Researcher: The target is a bacterial PIN domain-containing protein: MTDFKRVFVDTSPIIYYLENSALYRDKIKHFFEMCLDNNIEIVTSTITVEEYLVFPYASGRMEFADNFKRFIAYMNIQVIEIDCEIAEQAAKIRGKFKHFKAMDSLQIAAAKVSKCDMFFTNDKQLKQEKELPCMTMDDL

The starting binder is a nanobody: EVQLVESGGGQVETGGSLRLSCQASGSTSDIRAMAWFRQRPGKEREFVATIFSYSDDTTYGSSVKGRFTISRDNAKSTVYLQMNSLKPEDTAVYYCYAYEIGDQSWGQGTQVTVSS

In silico complex, binder last:
């Protein structure tokens, strides 16, 4: 089950792991350990950074912000910046899938432009984009 | 999109108690945390309490800590605010708020009035 070598991880799996989801935390922990053990690259984007950090800053719970930053560093997660190439690809995706949210299209586009071969999210609707294989918590 | 509906507001005497409810509907799997805010007369909206969707972790504003308790019922997608030892300065419109991944939602508010 490790036919991918470069996985893009959306915001929700990171939240579930770091914020101790009783349902998903252990499954996601195992997934991340499998990635490290098999030299699978873990990628995300600056959108994930913004989406994660909103709550720590809004609530004053800065220990979560510090923990997120340490997690990114510890796991050697590559954080992709959103540039014009990614934005144009996101526009094509959102034009094709009119129900996709802008941020979801940008995340998929970042994954595609950075050559990820798997996309990990909790939003099953994103599996409709067939050019990039997509897994959810149910697939763990 | 998440919709939030508050209930349980009303009038109570100093020292009394009220329990507010906030029921979430729609895309509730995107909710990272639920919170209560309040707006006292002539004041800015201020933080009251937060509960994480995935744990029992909670945070309280300093003026309500020890008197208010936030809790949730995941089966009903509902968050509660138990308000004890109420004071006249707790008089406010109380708003439910959802911290969503990539979005945020507010309820319409429910009035709490604490009489002397």
């Amino acid at each position: 089950m490790t036919d991918f070598k470069r996985v893009f991880v959306d915001t929700s799996p990171i939240i579930y792991y770091l914020e101790n989801s009783a349902l998903y935390r252990d499954k996601i922990k195992h997934f991340f350990e499998m990635c490290l053990d098999n030299n699978i690259e873990i990628v995300t984007s600056t959108i994930t950074v913004e989406e994660y950090l909103v709550f720590p800053y809004a609530s004053g719970r800065m220990e979560f912000a510090d923990n997120f930053k340490r997690f990114i560093a510890y796991m050697n997660i590559q954080v992709i910046e959103i540039d014009c190439e990614i934005a144009e690809q996101a526009a094509k995706i959102r034009g094709k899938f009119k129900h996709f949210k802008a941020m979801d299209s940008l995340q998929i586009a970042a994954a595609k432009v950075s050559k990820c071969d798997m996309f990990f999210t909790n939003d099953k609707q994103l599996k409709q984009e067939k050019e990039l294989p997509c897994m959810t918590m149910d697939d763990l | 999109e998440v919709q939030l509906v508050e209930s349980g507001g009303g009038q109570v005497e100093t020292g009394g108690s009220l329990r507010l409810s906030c029921q979430a509907s729609g895309s509730t799997s995107d909710i990272r945390a639920m919170a209560w805010f309040r707006q006292r007369p002539g004041k800015e909206r201020e933080f009251v309490a937060t509960i994480f969707s995935y744990s029992d972790d909670t945070t309280y504003g300093s003026s309500v800590k020890g008197r208010f308790t936030i809790s949730r019922d995941n089966a009903k997608s509902t968050v509660y605010l138990q308000m004890n030892s109420l004071k006249p300065e707790d008089t406010a419109v109380y708003y439910c708020y959802a911290y969503e991944i990539g979005d945020q939602s507010w309820g319409q508010g429910t009035q709490v009035t604490v009489s002397s």

Where do they meet?

Modeller: The site is mostly helical. With each chain numbered sequentially, rather than by antibody convention, binder A33, T50, F52 and Y99 surround target F55, while binder R32, Y54 and I101 touch target I15. Target E19, R61 and K101 form salt bridges with the binder. Every effect comes from comparing computed models, so neither structures nor outcomes are measured.

Researcher: Each step modifies the working design, the best so far. Would you expect Y54I to destabilise the complex?

Modeller: No, stability likely stays the same. Isoleucine in CDR2 keeps the tyrosine's contacts with target Y16 and S21 but misses I15. Binder R32 loses its hydrogen bonds to the target backbone, perhaps offset by new packing from framework F37 and F47. Neutral changes are not kept.

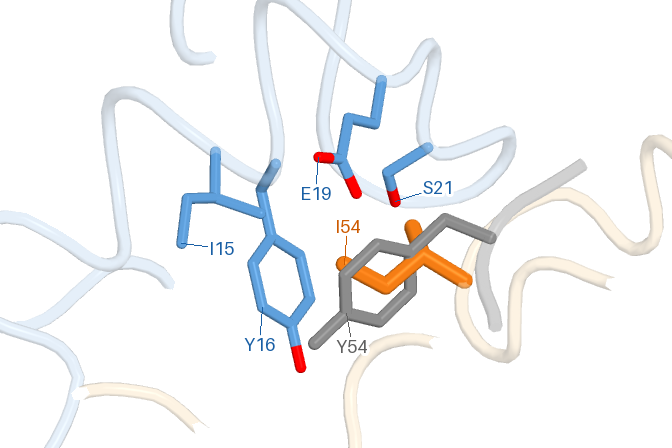
Y54I near target I15, Y16, E19 and S21, with the old side chain gray, the new orange and target residues blue. Throughout, dashed lines are the polar contacts of just the one model drawn; the text counts only contacts that most of the models share.

Researcher: Predict the outcome of D57T on complex formation.

Modeller: It is predicted to be unaffected. Target R61 loses both its salt bridge to D57 and its hydrogen bond to binder T59, while framework F47 reaches target S59. Those CDR2 polar links seem dispensable.

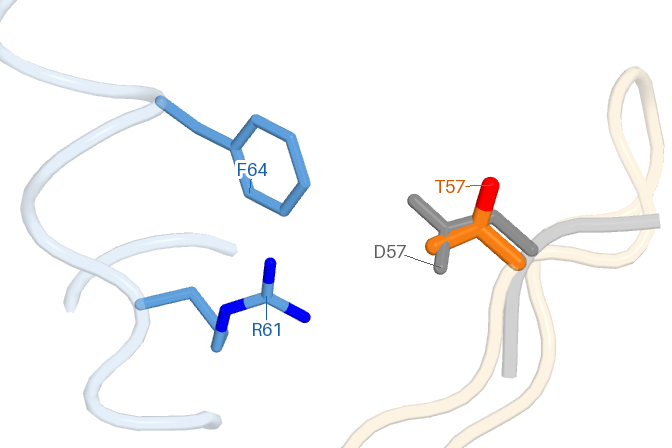
D57T beside target R61 and F64.

Researcher: Should Y54F/T59S be considered a downgrade?

Modeller: No, it is modelled as a lateral move. Phenylalanine stays against target Y16, trading I15 and S21 for E19. Serine touches target R61 without threonine's hydrogen bond, and binder D103 gains a salt bridge to target K101.

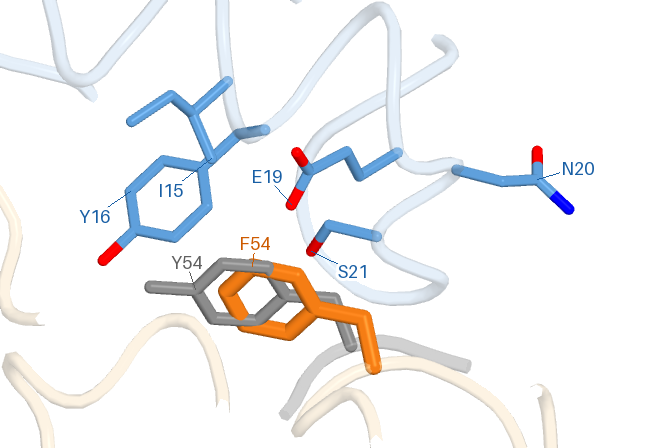
Y54F among target I15, Y16, E19 and S21.

Researcher: Explain briefly how F52S changes binding.

Modeller: It leaves predicted binding as is. The CDR2 ring lies against target E19, F55 and F64, whereas serine makes no lasting contact. The contacts don't explain why that loss is tolerated.

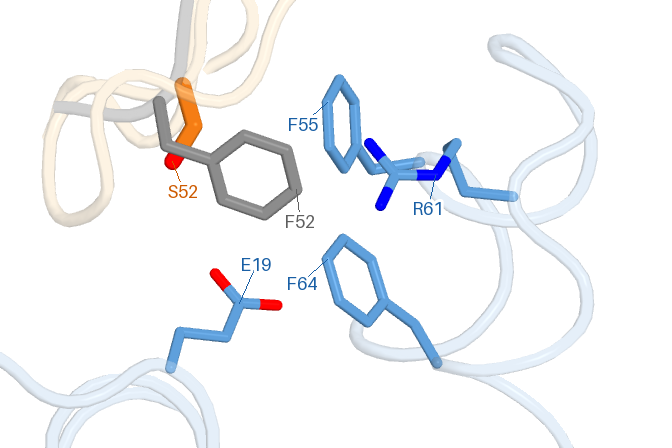
F52S facing target E19, F55, R61 and F64.

Researcher: Would D57S/E100K destabilise the complex?

Modeller: No, stability is expected to hold. The salt bridge to target R61 goes again, and CDR3 position 100 has no steady partner with either charge. Binder Y97 gains contact with target F55, while binder R32 loses its bond to the backbone of target E51.

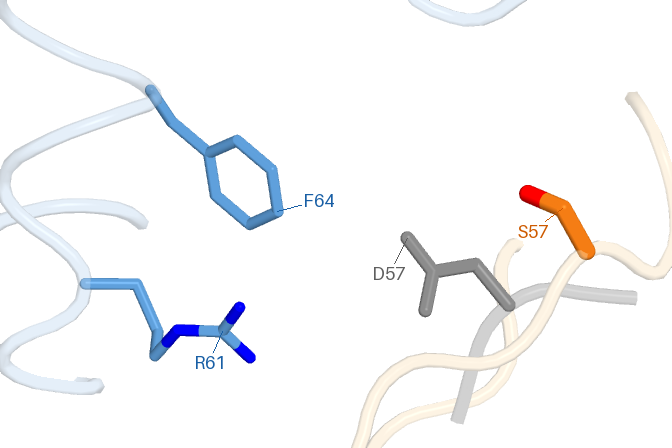
D57S beside target R61 and F64.

Researcher: What does R32W/Y99R do to complex formation?

Modeller: It is predicted to be disfavoured. R32 in CDR1 pairs with target E19, touches I15 and Y52, and hydrogen-bonds to the E51 and Y52 backbone. Y99 in CDR3 covers target F55 and A58. The variant cannot be placed reliably, and this step alone cannot divide the blame.

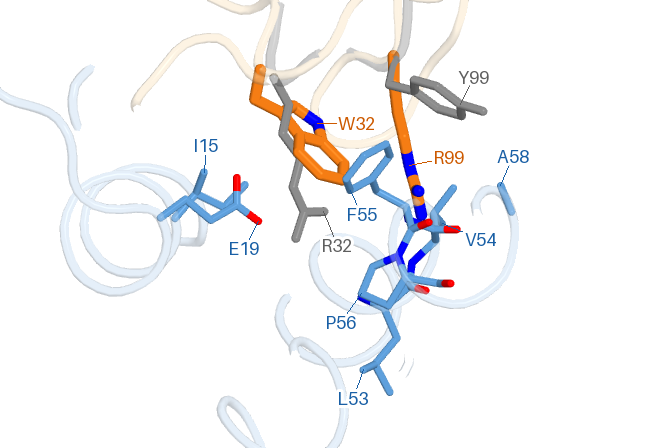
R32W/Y99R laid onto the earlier design's pose, near target I15, E19, F55 and A58.

Researcher: Is G102H a downgrade from the working design?

Modeller: No, the prediction is essentially level. This CDR3 glycine only grazes target E51. The variant's placement is uncertain, so what the bulkier histidine touches is unknown.

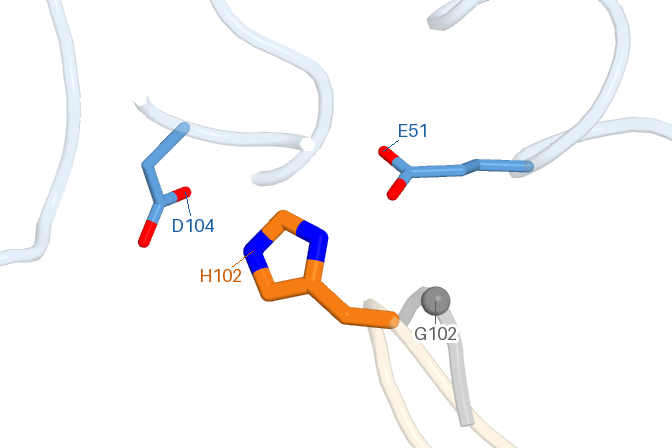
G102H near target E51 and D104.

Researcher: How does Y99K change binding?

Modeller: It erodes predicted binding. No dependable pose emerges, but a flexible, positively charged chain is plausibly a poor substitute for a ring against nonpolar target F55 and A58.

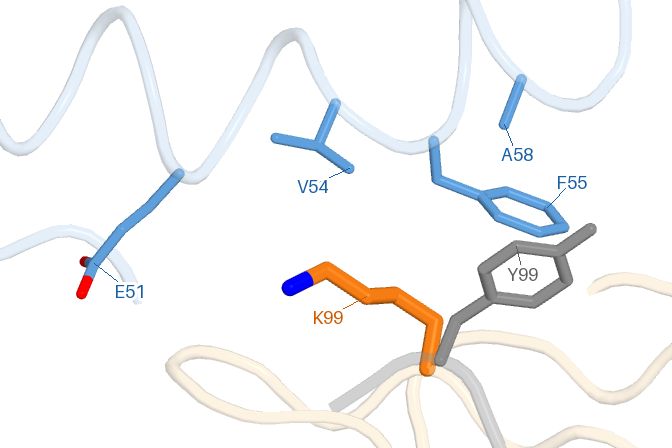
Y99K by target E51, V54, F55 and A58.

Researcher: Would you expect A33Y to destabilise the complex?

Modeller: Yes, the complex is likely destabilised. The small CDR1 alanine already reaches target F55, so tyrosine probably overfills the space, though the variant's geometry is unresolved.

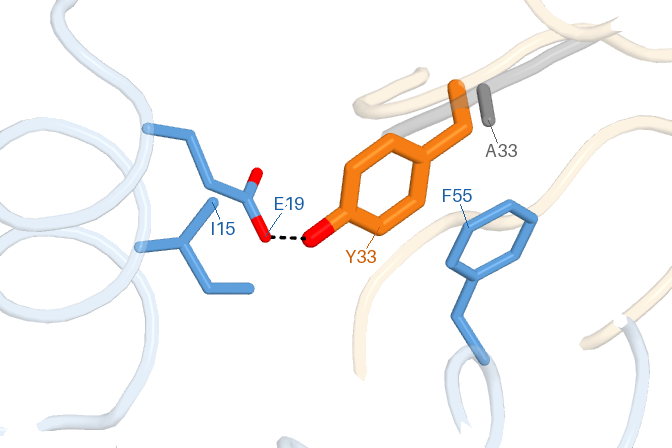
A33Y near target I15, E19 and F55.

Researcher: Predict how T59N/I101F affects complex formation.

Modeller: Formation is predicted to be disfavoured. T59 hydrogen-bonds to target R61, and I101 in CDR3 nestles against target T11, S12 and I15. A rigid ring may fit badly there, but there is no trustworthy pose, and either change could be responsible.

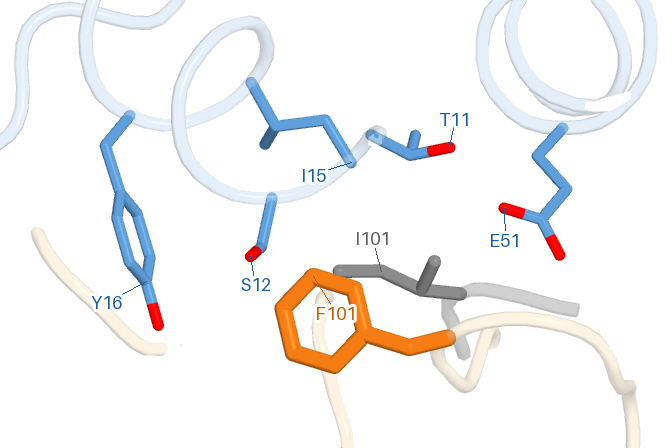
I101F among target T11, S12, I15 and E51.

Researcher: Should R32W alone count as a downgrade?

Modeller: No, it is a predicted upgrade and becomes the working design. Tryptophan gives up arginine's salt bridge and backbone bonds but stays on target I15. Framework F37 now meets target A58 and S59, and framework F47 also meets S59, so broader packing may outweigh the polar losses. This points to Y99R as the liability in the earlier pair.

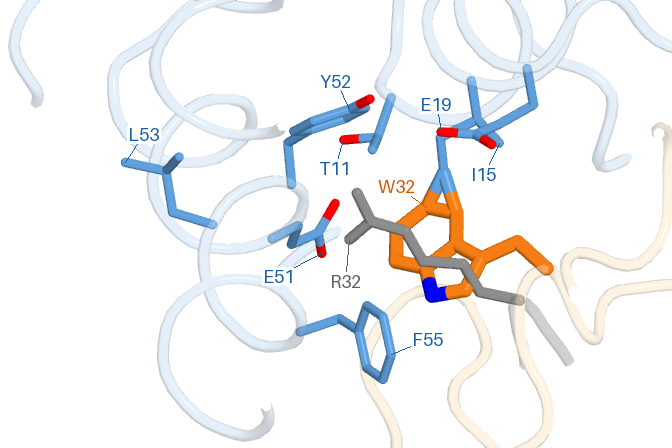
R32W amid target I15, E19, E51, Y52 and F55.

Researcher: How does Y54D change binding?

Modeller: It sharply erodes predicted binding. Y54 rests on target Y16 and S21, with a main-chain hydrogen bond to A22. The variant has no reliable placement, but aspartate offers little nonpolar surface and may be repelled by nearby target E19.

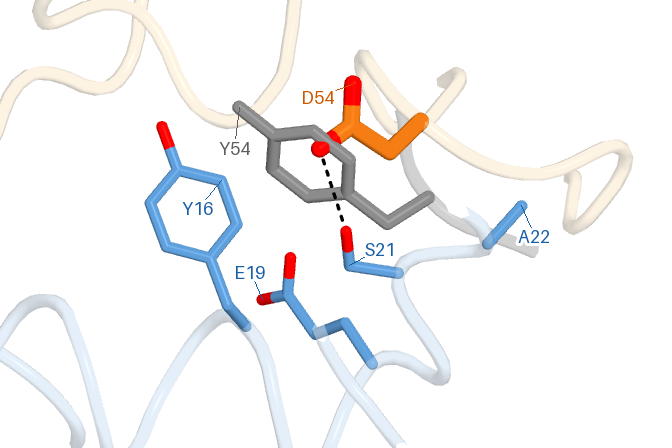
Y54D beside target Y16, E19, S21 and A22.

Researcher: Would M34L/D103E destabilise the complex?

Modeller: No, it is likely stabilised, and both changes join R32W. Neither position 34 in CDR1 nor 103 in CDR3 steadily touches the target, before or after, and binder Y54 loses its bond to target A22. The contacts leave the gain unexplained, and neither change can take sole credit.

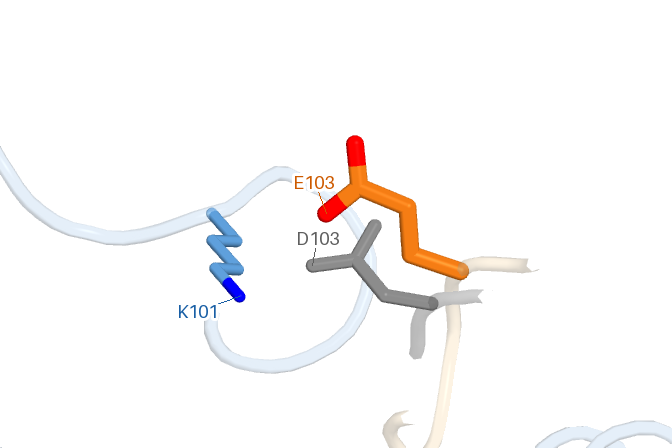
D103E near target K101.

Researcher: What is the outcome of Y99N for complex formation?

Modeller: It is predicted to be unaffected, so tyrosine stays. Y99 here hydrogen-bonds to the backbone of target E51 and lies on V54 and F55, two residues asparagine merely brushes. Binder W32 picks up target F55, possibly compensating. The earlier trouble may reflect long, positive side chains more than the missing ring, though the background differed.

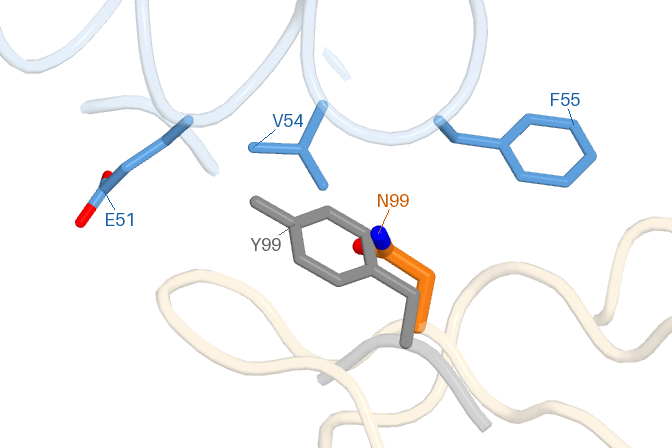
Y99N by target E51, V54 and F55.

Researcher: Is I101H/G102L a downgrade?

Modeller: Yes, a large one in the prediction. Histidine loses isoleucine's hold on target T11, S12, I15 and E51, while leucine reaches only T11 and E51. Uncovering nonpolar I15 may be costly, but so may losing glycine's flexibility.

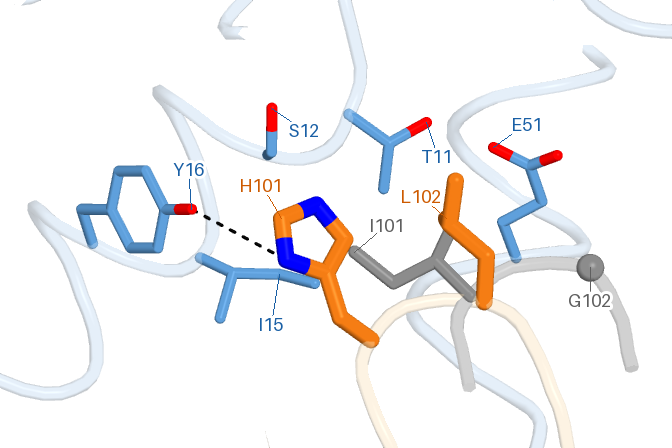
I101H/G102L near target T11, S12, I15 and E51.

Researcher: Explain how A33V changes binding.

Modeller: It greatly boosts predicted binding and is carried forward. Valine touches target F55 as alanine does, and binder Y54 regains its main-chain bond to target A22. Two extra methyl groups probably fill a gap too small for tyrosine.

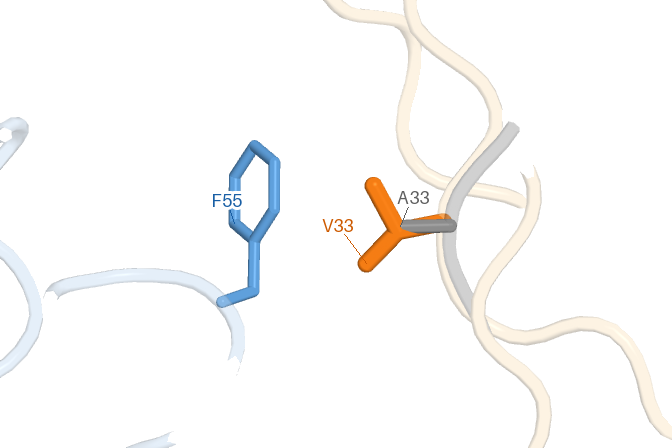
A33V against target F55.

Researcher: Would Y54I destabilise this version of the complex?

Modeller: No, stability again likely stays the same, and tyrosine remains. Isoleucine retains target Y16 and S21 but loses I15 and the A22 bond, while binder I101 slips off target S12. Nonpolar bulk against target Y16 appears sufficient.

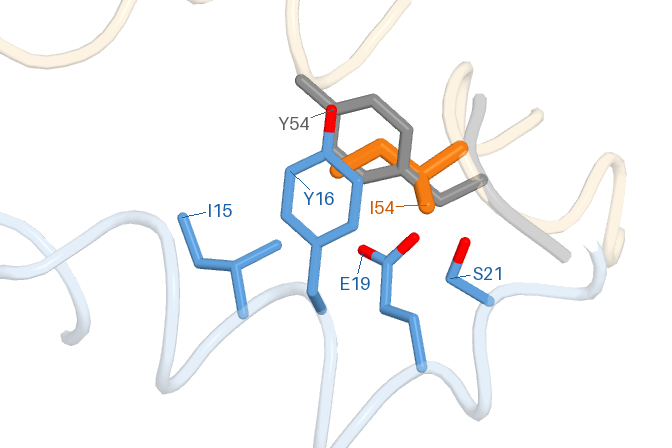
Y54I among target I15, Y16, E19 and S21.

Researcher: Predict the effect of S53E/Y97E on complex formation.

Modeller: It is predicted to be strongly disfavoured. S53 in CDR2 skims target E19 and Y97 in CDR3 leans on target F55, but neither glutamate holds a contact. Binder W32 and Y99 shift onto F55, while Y99 loses its bond to target E51 and binder Q104 leaves target V54. Repulsion near E19 or lost aromatic packing could each contribute.

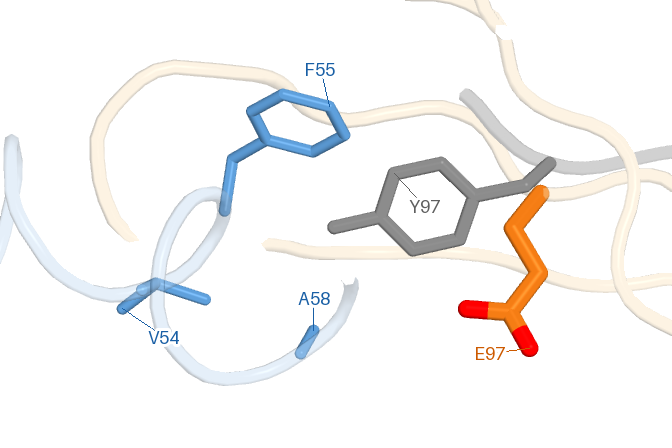
Y97E near target V54, F55 and A58.

Researcher: Which design is best overall?

Modeller: R32W/A33V/M34L/D103E, predicted to be far better than the start, with a confidently modelled interface: EVQLVESGGGQVETGGSLRLSCQASGSTSDIWVLAWFRQRPGKEREFVATIFSYSDDTTYGSSVKGRFTISRDNAKSTVYLQMNSLKPEDTAVYYCYAYEIGEQSWGQGTQVTVSS

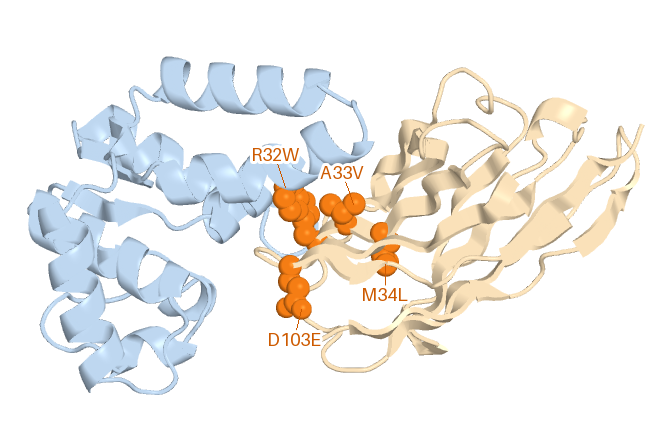
The final complex, target pale blue and binder pale orange, with side chains that differ from the start as orange spheres.

Researcher: What does this target want from a binder?

Modeller: The predictions favour well-fitted nonpolar cover over two patches. Target F55 is enclosed by binder V33, T50, F52 and Y97. Size seems decisive at 33, where valine beats alanine and tyrosine does worse, whereas 52 tolerates serine in the starting design.

Around target I15 and Y16, they favour tryptophan at binder 32, which in the final model also hydrogen-bonds to target E19, and a sizeable hydrophobic residue at 54. Isoleucine at 101 looks worth keeping, though its replacements come only in pairs. Framework F37 and F47 extend the cover to target A58 and S59, while the salt bridge to target R61 appears optional. L34 and E103 help as a pair, for reasons unclear.

The predictions argue against aspartate at binder 54, positive charge at 99, a large ring at 33, and glutamates together at 53 and 97.